# Reading a minibinder's interface with a Mesorhizobium DUF6946 protein

The starting design is an 81-residue minibinder that lays its second helix across strands and loops of its target, a DUF6946 domain-containing protein from Mesorhizobium.

Target sequence: MFDGSAELLLALPEHRVPLDGGNRDSQNDVFALIRFGEQTCAATIEGKVSEAFGPTVGEWYAEPSQGKRERMRQLCGLLGFDDVPPFHIRYQLVHRTASALIEAQRFKTDEAAMIVHSFSPAQMWFEDFATFASLFGAEVKPDKSSTVILKSGQRLRLGWATGNRDFLKC

Starting binder: QRYSTLTEEDFEALKARALAYADAGDTAGFLEVLVYYVAEMKLFDERRAAEGKPPIRPERFPGLTYPEGLTPENFDLLRRR

This is the structural model for those sequences.
């Protein structure tokens, strides 16, 4: 996913990032700080075996409370969306990408990244990820990341990594 | 709905495998085991909930930090050349 000189500086399981609009944090499977060359990246990593990404924006944002409206405003501001994302977009991808951007600001890294690490041989749900990435003009393929510059000026990397098949034997 | 088929012993083996990667200085291997561990742990807890059982709270998988207790302040010091 990153160049071969990558160095893992920190990896935290079940990392929570506070968001506007209530007490529920954005929970991320793994948060990692990575150095590659002279640059650093704050990455949120979703581990997938075969399960879907959870509700769509349309499902999550149905008849939204004031708290959800505040949260969506924050998320759109971070990601550079002028309006609520298309309703078929998976909400999980929105808030976990926002978490990476927040942590990149907090740690002052050069990049933020949201990575899906899939252990599914069939790459189940890749199309949901690719559709999300297309909102930024990013074209993604398994084991190929794409980097874009957001309206904020932040550099965002989106990637889908294929996991080692040996794990599925368990 | 896919649930985890791993046992508590399997989770202990994953922790041992991650520690072996850390001991060998293989941080990429460590990260992959950690991601897999968390992914399966979520499915394990979903299975127990579906069976009407309380969640098992396996010993928290320690993260990899450097130095201990990495914060934004400490990270700024570490990234200087």
């Amino acid at each position: 996913m990153f160049d071969g000189s990558a160095e893992l500086l920190l990896a935290l399981p079940e990392h929570r990032v506070p968001l506007d609009g209530g007490n529920r944090d954005s929970q991320n499977d793994v948060f990692a700080l990575i150095r590659f060359g002279e640059q650093t990246c704050a990455a949120t990593i979703e581990g997938k075996v075969s399960e879907a990404f959870g509700p769509t924006v349309g499902e999550w944002y149905a008849e939204p409370s004031q708290g959800k409206r505040e949260r969506m405003r924050q998320l759109c501001g971070l990601l550079g969306f002028d309006d609520v994302p298309p309703f078929h977009i998976r909400y999980q991808l929105v808030h976990r990408t926002a978490s990476a951007l927040i942590e990149a600001q907090r740690f002052k890294t050069d990049e933020a990244a949201m990575i899906v690490h899939s252990f599914s041989p069939a790459q189940m749900w890749f199309e949901d990820f690719a559709t999300f990435a297309s909102l930024f003009g990013a074209e993604v393929k398994p084991d190929k990341s794409s980097t874009v510059i957001l309206k904020s000026g932040q550099r965002l990397r989106l990637g889908w990594a294929t996991g080692n098949r040996d794990f599925l034997k368990c | 709905q896919r649930y985890s088929t791993l046992t508590e012993e399997d989770f202990e083996a994953l922790k041992a495998r991650a520690l072996a990667y850390a001991d060998a200085g293989d941080t990429a291997g460590f990260l992959e085991v950690l991601v897999y561990y968390v992914a399966e742990m979520k499915l394990f807890d979903e299975r127990r909930a579906a069976e009407g059982k309380p969640p098992i709270r396996p010993e928290r998988f320690p993260g990899l930090t450097y130095p201990e207790g990495l914060t934004p302040e400490n990270f700024d010091l570490l990234r200087r050349r």

Along that helix, Leu31, Leu34 and Val35 cover a nonpolar patch that includes target Val30 and Ile45. Binder Glu32 and Tyr36 lie against target Phe119 and Phe167, while binder Lys42 pairs with target Asp29 and Glu46. A long binder loop then follows the target strand around Leu10. Every structure and every effect on binding described here comes from computation, with nothing measured in a laboratory.

## Round 1: Arg2→Asp and Thr27→His

What do Arg2→Asp and Thr27→His do for the binder? Computed binding goes up, and this variant becomes the current lead. On helix 2, His27 keeps threonine's packing against target Leu8 and adds a hydrogen bond to its backbone. Asp2 has no lasting contact, so histidine is the likelier contributor, though the swaps are not tested separately.

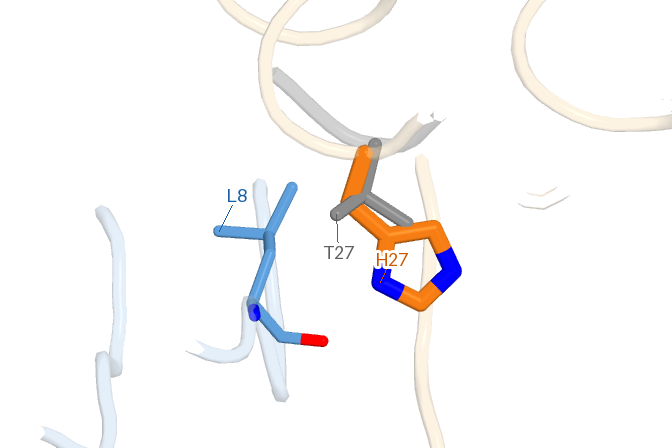
Thr27→His beside target Leu8, with the old side chain gray, the new one orange and target residues blue. These views use one predicted model apiece and draw its polar contacts as dashes; the text goes by what most predictions agree on, which may be fewer bonds.

## Round 2: Glu68→Thr and Leu78→Ile

How about Glu68→Thr in the long loop, with Leu78→Ile in helix 3? Computed binding is essentially unchanged, and the current lead stays. Neither residue at 68 holds onto the target, and position 78 merely trades a brush with target Arg35 for one with Leu10.

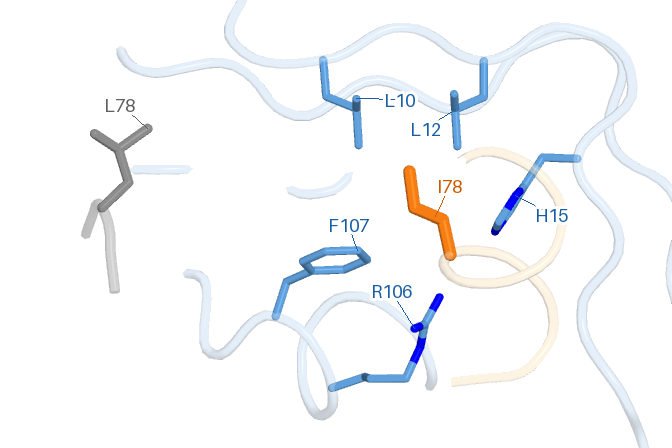
Leu78→Ile near target Leu10 and Phe107, with the old binder laid onto the new pose.

## Round 3: Glu32→Asp and Val35→Thr

What if helix 2 takes Glu32→Asp and Val35→Thr? The modelled interface deteriorates, and the pair is dropped. The shorter Asp32 hydrogen-bonds to target His117 but no longer reaches Phe119. Thr35, with a hydroxyl replacing a methyl, gives up target Val30 and Ile45. Either loss could matter.

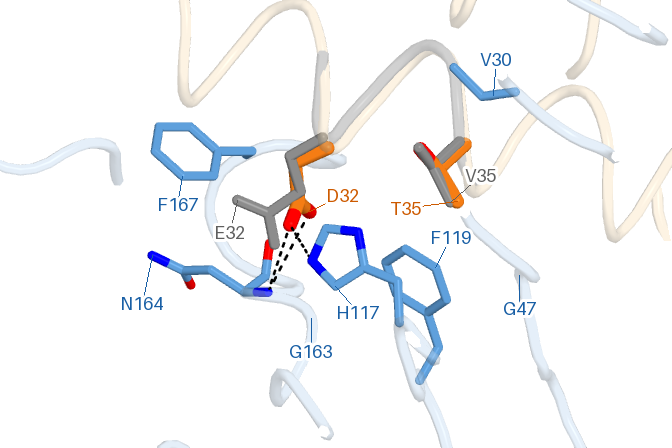
Glu32→Asp and Val35→Thr among target Val30, His117, Phe119 and Phe167.

## Round 4: Leu34→Lys and Thr71→Arg

How does the binder take the positive charges of Leu34→Lys and Thr71→Arg? Computed binding goes down sharply. Lys34 stays against target Ala11 and Pro13 but loses Val30, while loop position 71 only grazes target Phe107 either way. The probable cost is placing a charge on a nonpolar patch that suits leucine.

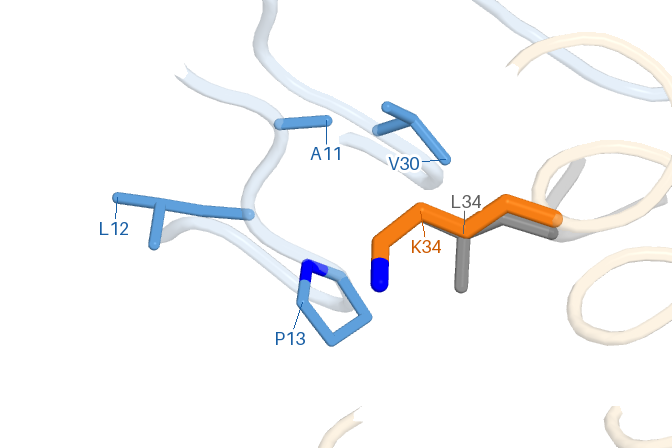
Leu34→Lys beside target Ala11, Pro13 and Val30.

## Round 5: Tyr36→Ile and Leu43→Met

What follows from Tyr36→Ile and Leu43→Met, both on helix 2? The pair is computed to be unfavorable. Ile36 still meets target Phe119 and Leu168, though perhaps less fully than a broad aromatic ring does. Met43 keeps target Val49 but loses Glu51, so the blame may be shared.

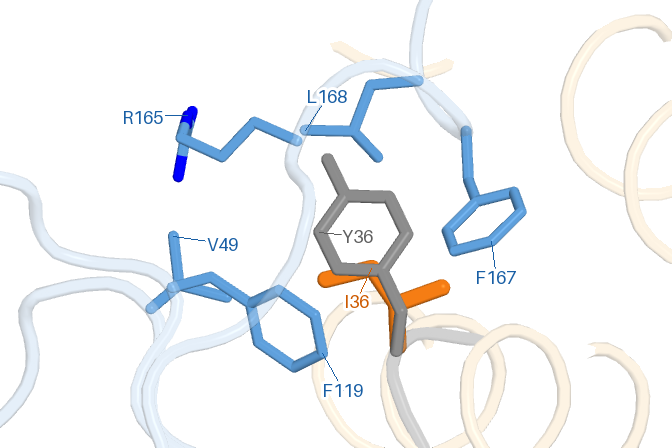
Tyr36→Ile near target Phe119, Phe167 and Leu168.

## Round 6: Leu14→Phe and Val33→Ala

What happens when Leu14→Phe enlarges one side chain and Val33→Ala trims another? Computed binding goes down. On helix 1, Phe14 loses leucine's contact with target Leu168, while Ala33 on helix 2 still touches target Phe167. The changed shapes may fit less well around this target loop.

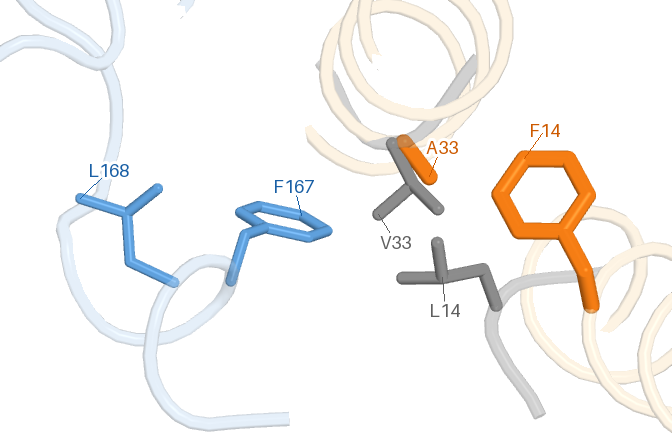
Leu14→Phe and Val33→Ala beside target Phe167 and Leu168.

## Round 7: Leu14→Gln and Pro62→Asn

Where do the polar swaps Leu14→Gln and Pro62→Asn take the design? The modelled interface deteriorates. Gln14 lets go of target Leu168, and loop residue Asn62 loses proline's faint touch on target Pro13. The pose also shifts, and binder Arg17 loses its hydrogen bond to the backbone of target Phe167, making a single cause hard to identify.

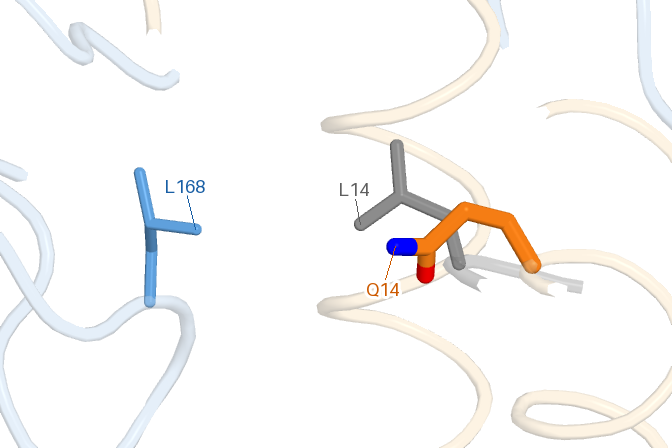
Leu14→Gln with target Leu168.

## Round 8: Phe30→Met and Ala39→Leu

What should we expect from Phe30→Met and Ala39→Leu on helix 2? They are computed to be strongly unfavorable. Position 30 remains marginal, but where Ala39 rests on target Gly47 alone, leucine also meets Lys48, Val49 and Phe119. Meanwhile binder Glu40 and Leu43 both lose target Val49. The added bulk probably props the helix away, making new contacts at its neighbors' expense.

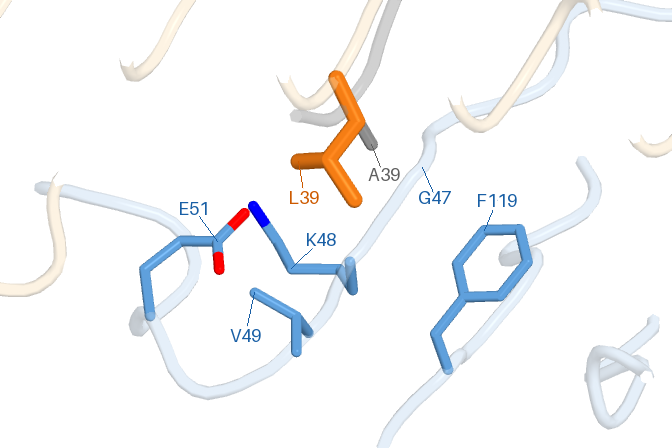
Ala39→Leu among target Gly47, Lys48, Val49 and Phe119.

## Round 9: Leu14→Ile and Leu43→Phe

Do Leu14→Ile and Leu43→Phe, which keep both sites hydrophobic, make a difference? They do: computed binding goes down. Ile14 still touches target Leu168, and Phe43 retains target Val49 and Glu51. These contacts leave the decline unexplained.

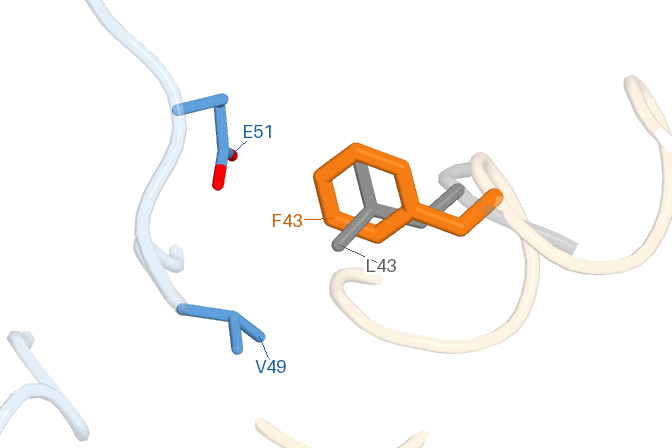
Leu43→Phe beside target Val49 and Glu51.

## Round 10: Val33→Ile and Tyr36→Asn

How does helix 2 respond to Val33→Ile with Tyr36→Asn? The modelled interface deteriorates. In a shifted pose, Ile33 loses target Phe167, and the small, polar Asn36 keeps target Phe119 but not Leu168. Thinner packing on the target's terminal loop is a plausible cause.

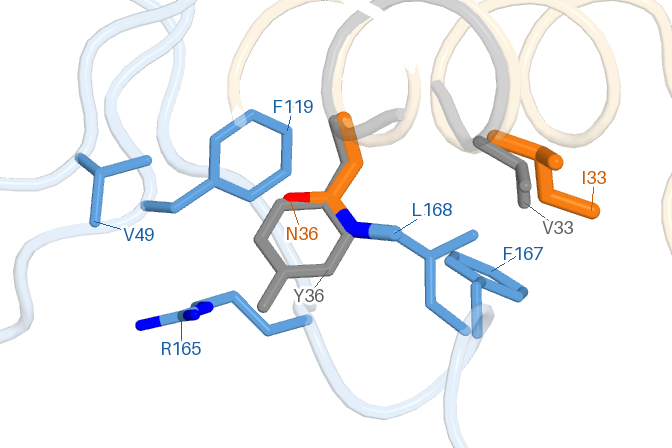
Val33→Ile and Tyr36→Asn near target Phe119, Phe167 and Leu168.

## Round 11: Val35→Thr and Pro67→Arg

What comes of pairing Val35→Thr with Pro67→Arg? The modelled interface improves, and both swaps join those of round 1 in the current lead. Thr35 again keeps target His117 and Phe119 while giving up Val30 and Ile45. In the loop, Arg67 lies against target Leu10, where proline had no stable contact.

The pose shifts too, bringing binder His27, Phe30 and Leu31 against target Glu7, Leu8 and Ala32, respectively. Removing a rigid proline may let the loop resettle, but neither swap can be credited alone.

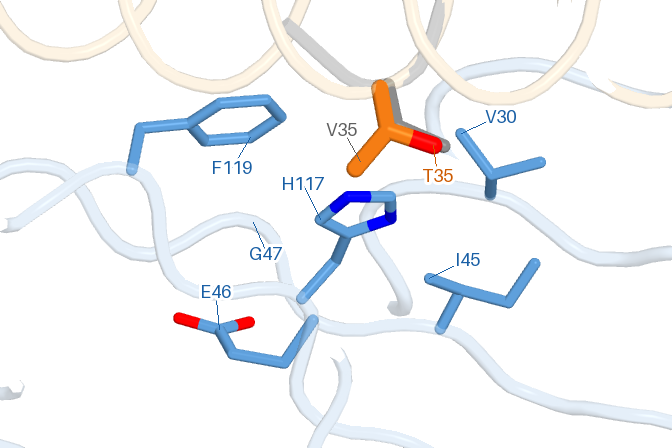
Val35→Thr among target Val30, Ile45, His117 and Phe119.

## Round 12: Glu32→Asp and Pro58→Asp

How does this lead fare with Glu32→Asp and Pro58→Asp? Computed binding goes down. Glu32 hydrogen-bonds to target His117 and the Asn164 backbone while lying against Phe119 and Phe167; aspartate retains only packing with His117. Loop position 58 has no settled contact before or after, which suggests that lost reach at 32 is the trouble.

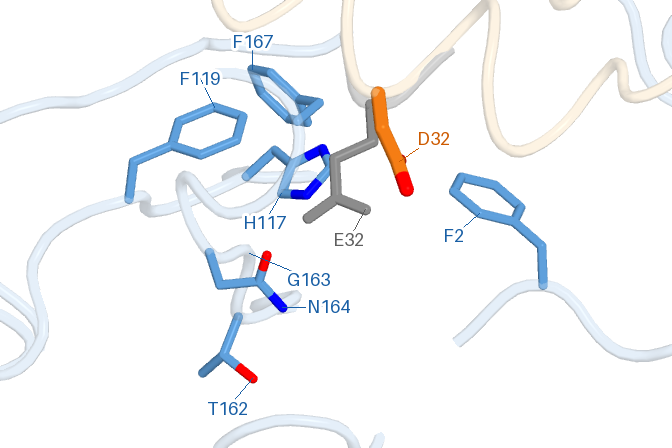
Glu32→Asp among target His117, Phe119, Asn164 and Phe167.

## Round 13: Thr35→Asn and Glu40→Asp

What about Thr35→Asn and Glu40→Asp, which preserve polarity and charge? The pair is computed to be highly unfavorable. In the current lead, Thr35 meets target His117 and Phe119, and Glu40 meets target Val49. The variant cannot be placed reliably on the target, so there are no new contacts to interpret.

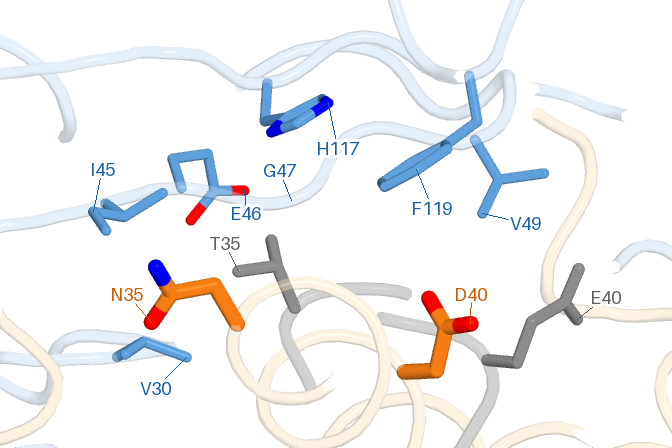
Thr35→Asn and Glu40→Asp near target Val49, His117 and Phe119, with the variant laid onto the earlier design's pose.

## Round 14: Glu32→Asp and Glu68→Thr

And if Glu32→Asp comes with Glu68→Thr? The modelled interface deteriorates. Asp32 touches target His117 and Phe167 but lacks glutamate's hydrogen bonds and its contact with Phe119. Position 68 only skims target Leu9 in either form, so suspicion again falls on the shortened acid.

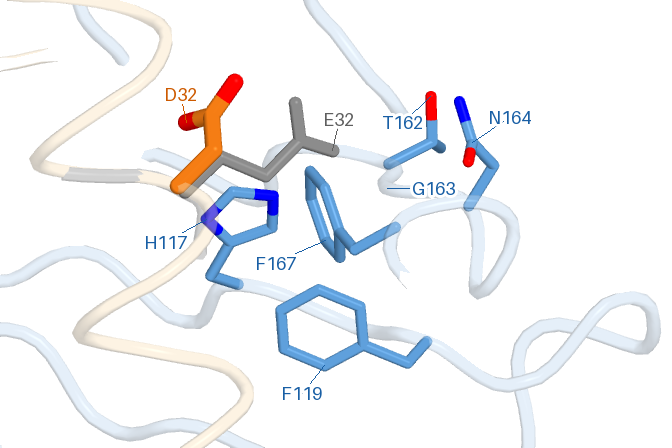
Glu32→Asp beside target His117, Phe119, Asn164 and Phe167.

## Round 15: Thr35→Arg and Phe61→Gly

Which way do Thr35→Arg and Phe61→Gly move things? Computed binding goes down steeply. Arg35 reaches target Ile45 and hydrogen-bonds to His117, while binder Glu32 loses its own bond to that histidine and its packing with target Phe119. In the loop, Gly61 forfeits the ring that covered target Pro13 and Glu14. Crowding at one site and lost packing at the other may both contribute.

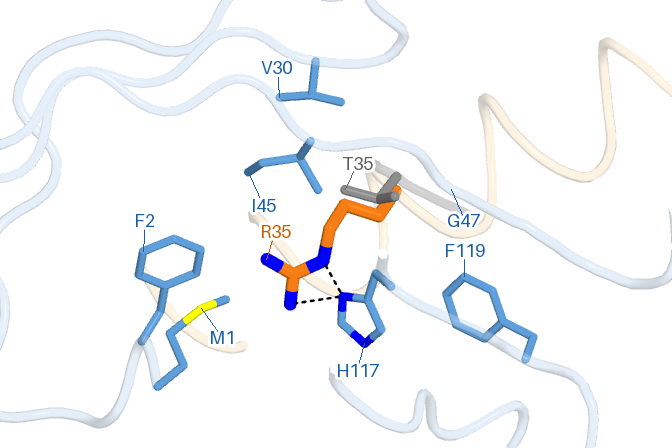
Thr35→Arg among target Ile45, His117 and Phe119.

## Round 16: Glu32→Lys and Glu73→Ile

What is the effect of replacing acids through Glu32→Lys and Glu73→Ile? The combination is computed to be unfavorable. Lys32 lies against target His117 and Phe167 but reproduces neither glutamate's hydrogen bonds nor its Phe119 contact. On helix 3, Ile73 cannot keep the salt bridge to target Arg35, another possible cost.

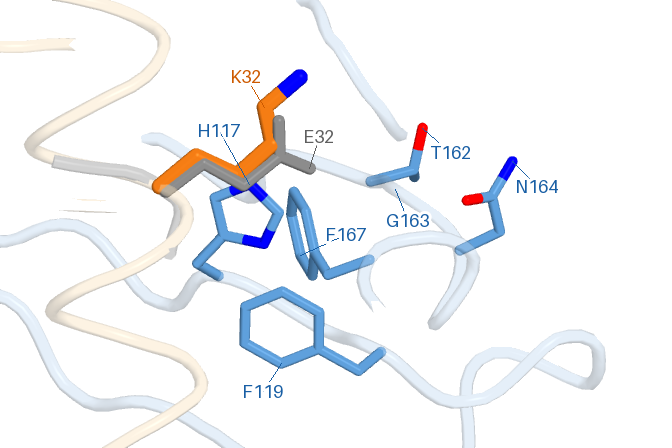
Glu32→Lys near target His117, Asn164 and Phe167.

## Round 17: Lys42→Ile and Thr65→Gln

How do Lys42→Ile and Thr65→Gln play out? The modelled interface deteriorates. Isoleucine removes a positive charge from near target Arg96, but also the salt bridges to target Asp29 and Glu46. Loop position 65 keeps the same glancing contacts, suggesting that lysine's attractions outweigh its repulsion.

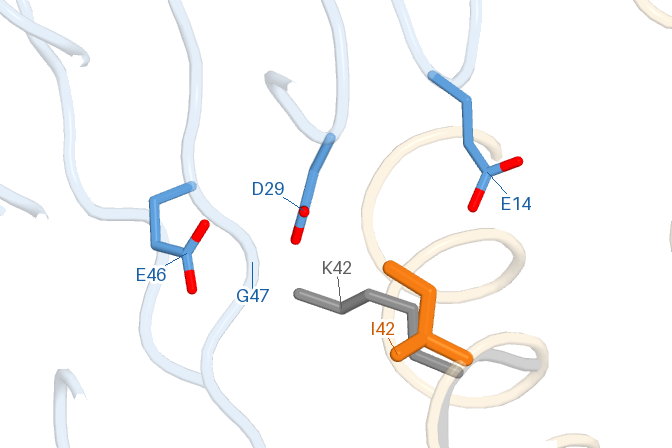
Lys42→Ile beside target Glu14, Asp29 and Glu46.

## What this target wants from a binder

The best design is the lead from round 11, carrying Arg2→Asp, Thr27→His, Val35→Thr and Pro67→Arg. Its computed binding is far better than the start's, and its interface is predicted with confidence.

Final binder: QDYSTLTEEDFEALKARALAYADAGDHAGFLEVLTYYVAEMKLFDERRAAEGKPPIRPERFPGLTYREGLTPENFDLLRRR

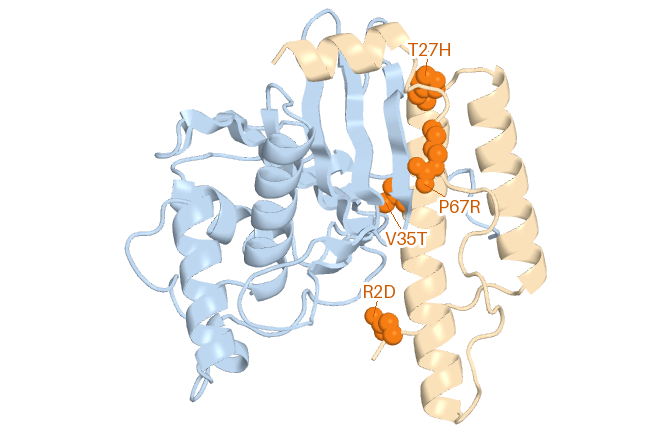
The whole final complex, with the target pale blue, the binder pale orange and side chains that differ from the start as orange spheres.

The predictions favor an interface carried by binder helix 2, although paired swaps make each preference an inference. They favor histidine at 27 to bond with the backbone of target Leu8, glutamate at 32 to reach target His117, Phe119 and Asn164, and lysine at 42 facing target Asp29 and Glu46. For packing, they favor leucine at binder positions 14, 34 and 43, valine at 33 and tyrosine at 36. Small side chains suit the middle of the helix: threonine or valine at 35, and alanine at 39, opposite target Gly47.

Beyond the helix, the best model runs the binder's loop along the target strand, with backbone hydrogen bonds to target Leu9 and Ala11. Binder Phe61 covers target Pro13, binder Arg67 rests on target Leu10, and binder Glu73 pairs with target Arg35.

The predictions argue against shortening or reversing the acid at 32, or removing the charge at 42. Their steepest penalties fall on pairs that include lysine at 34, leucine at 39, or asparagine or arginine at 35, the latter two accompanied by a shorter acid at 40 and loss of the ring at 61, respectively.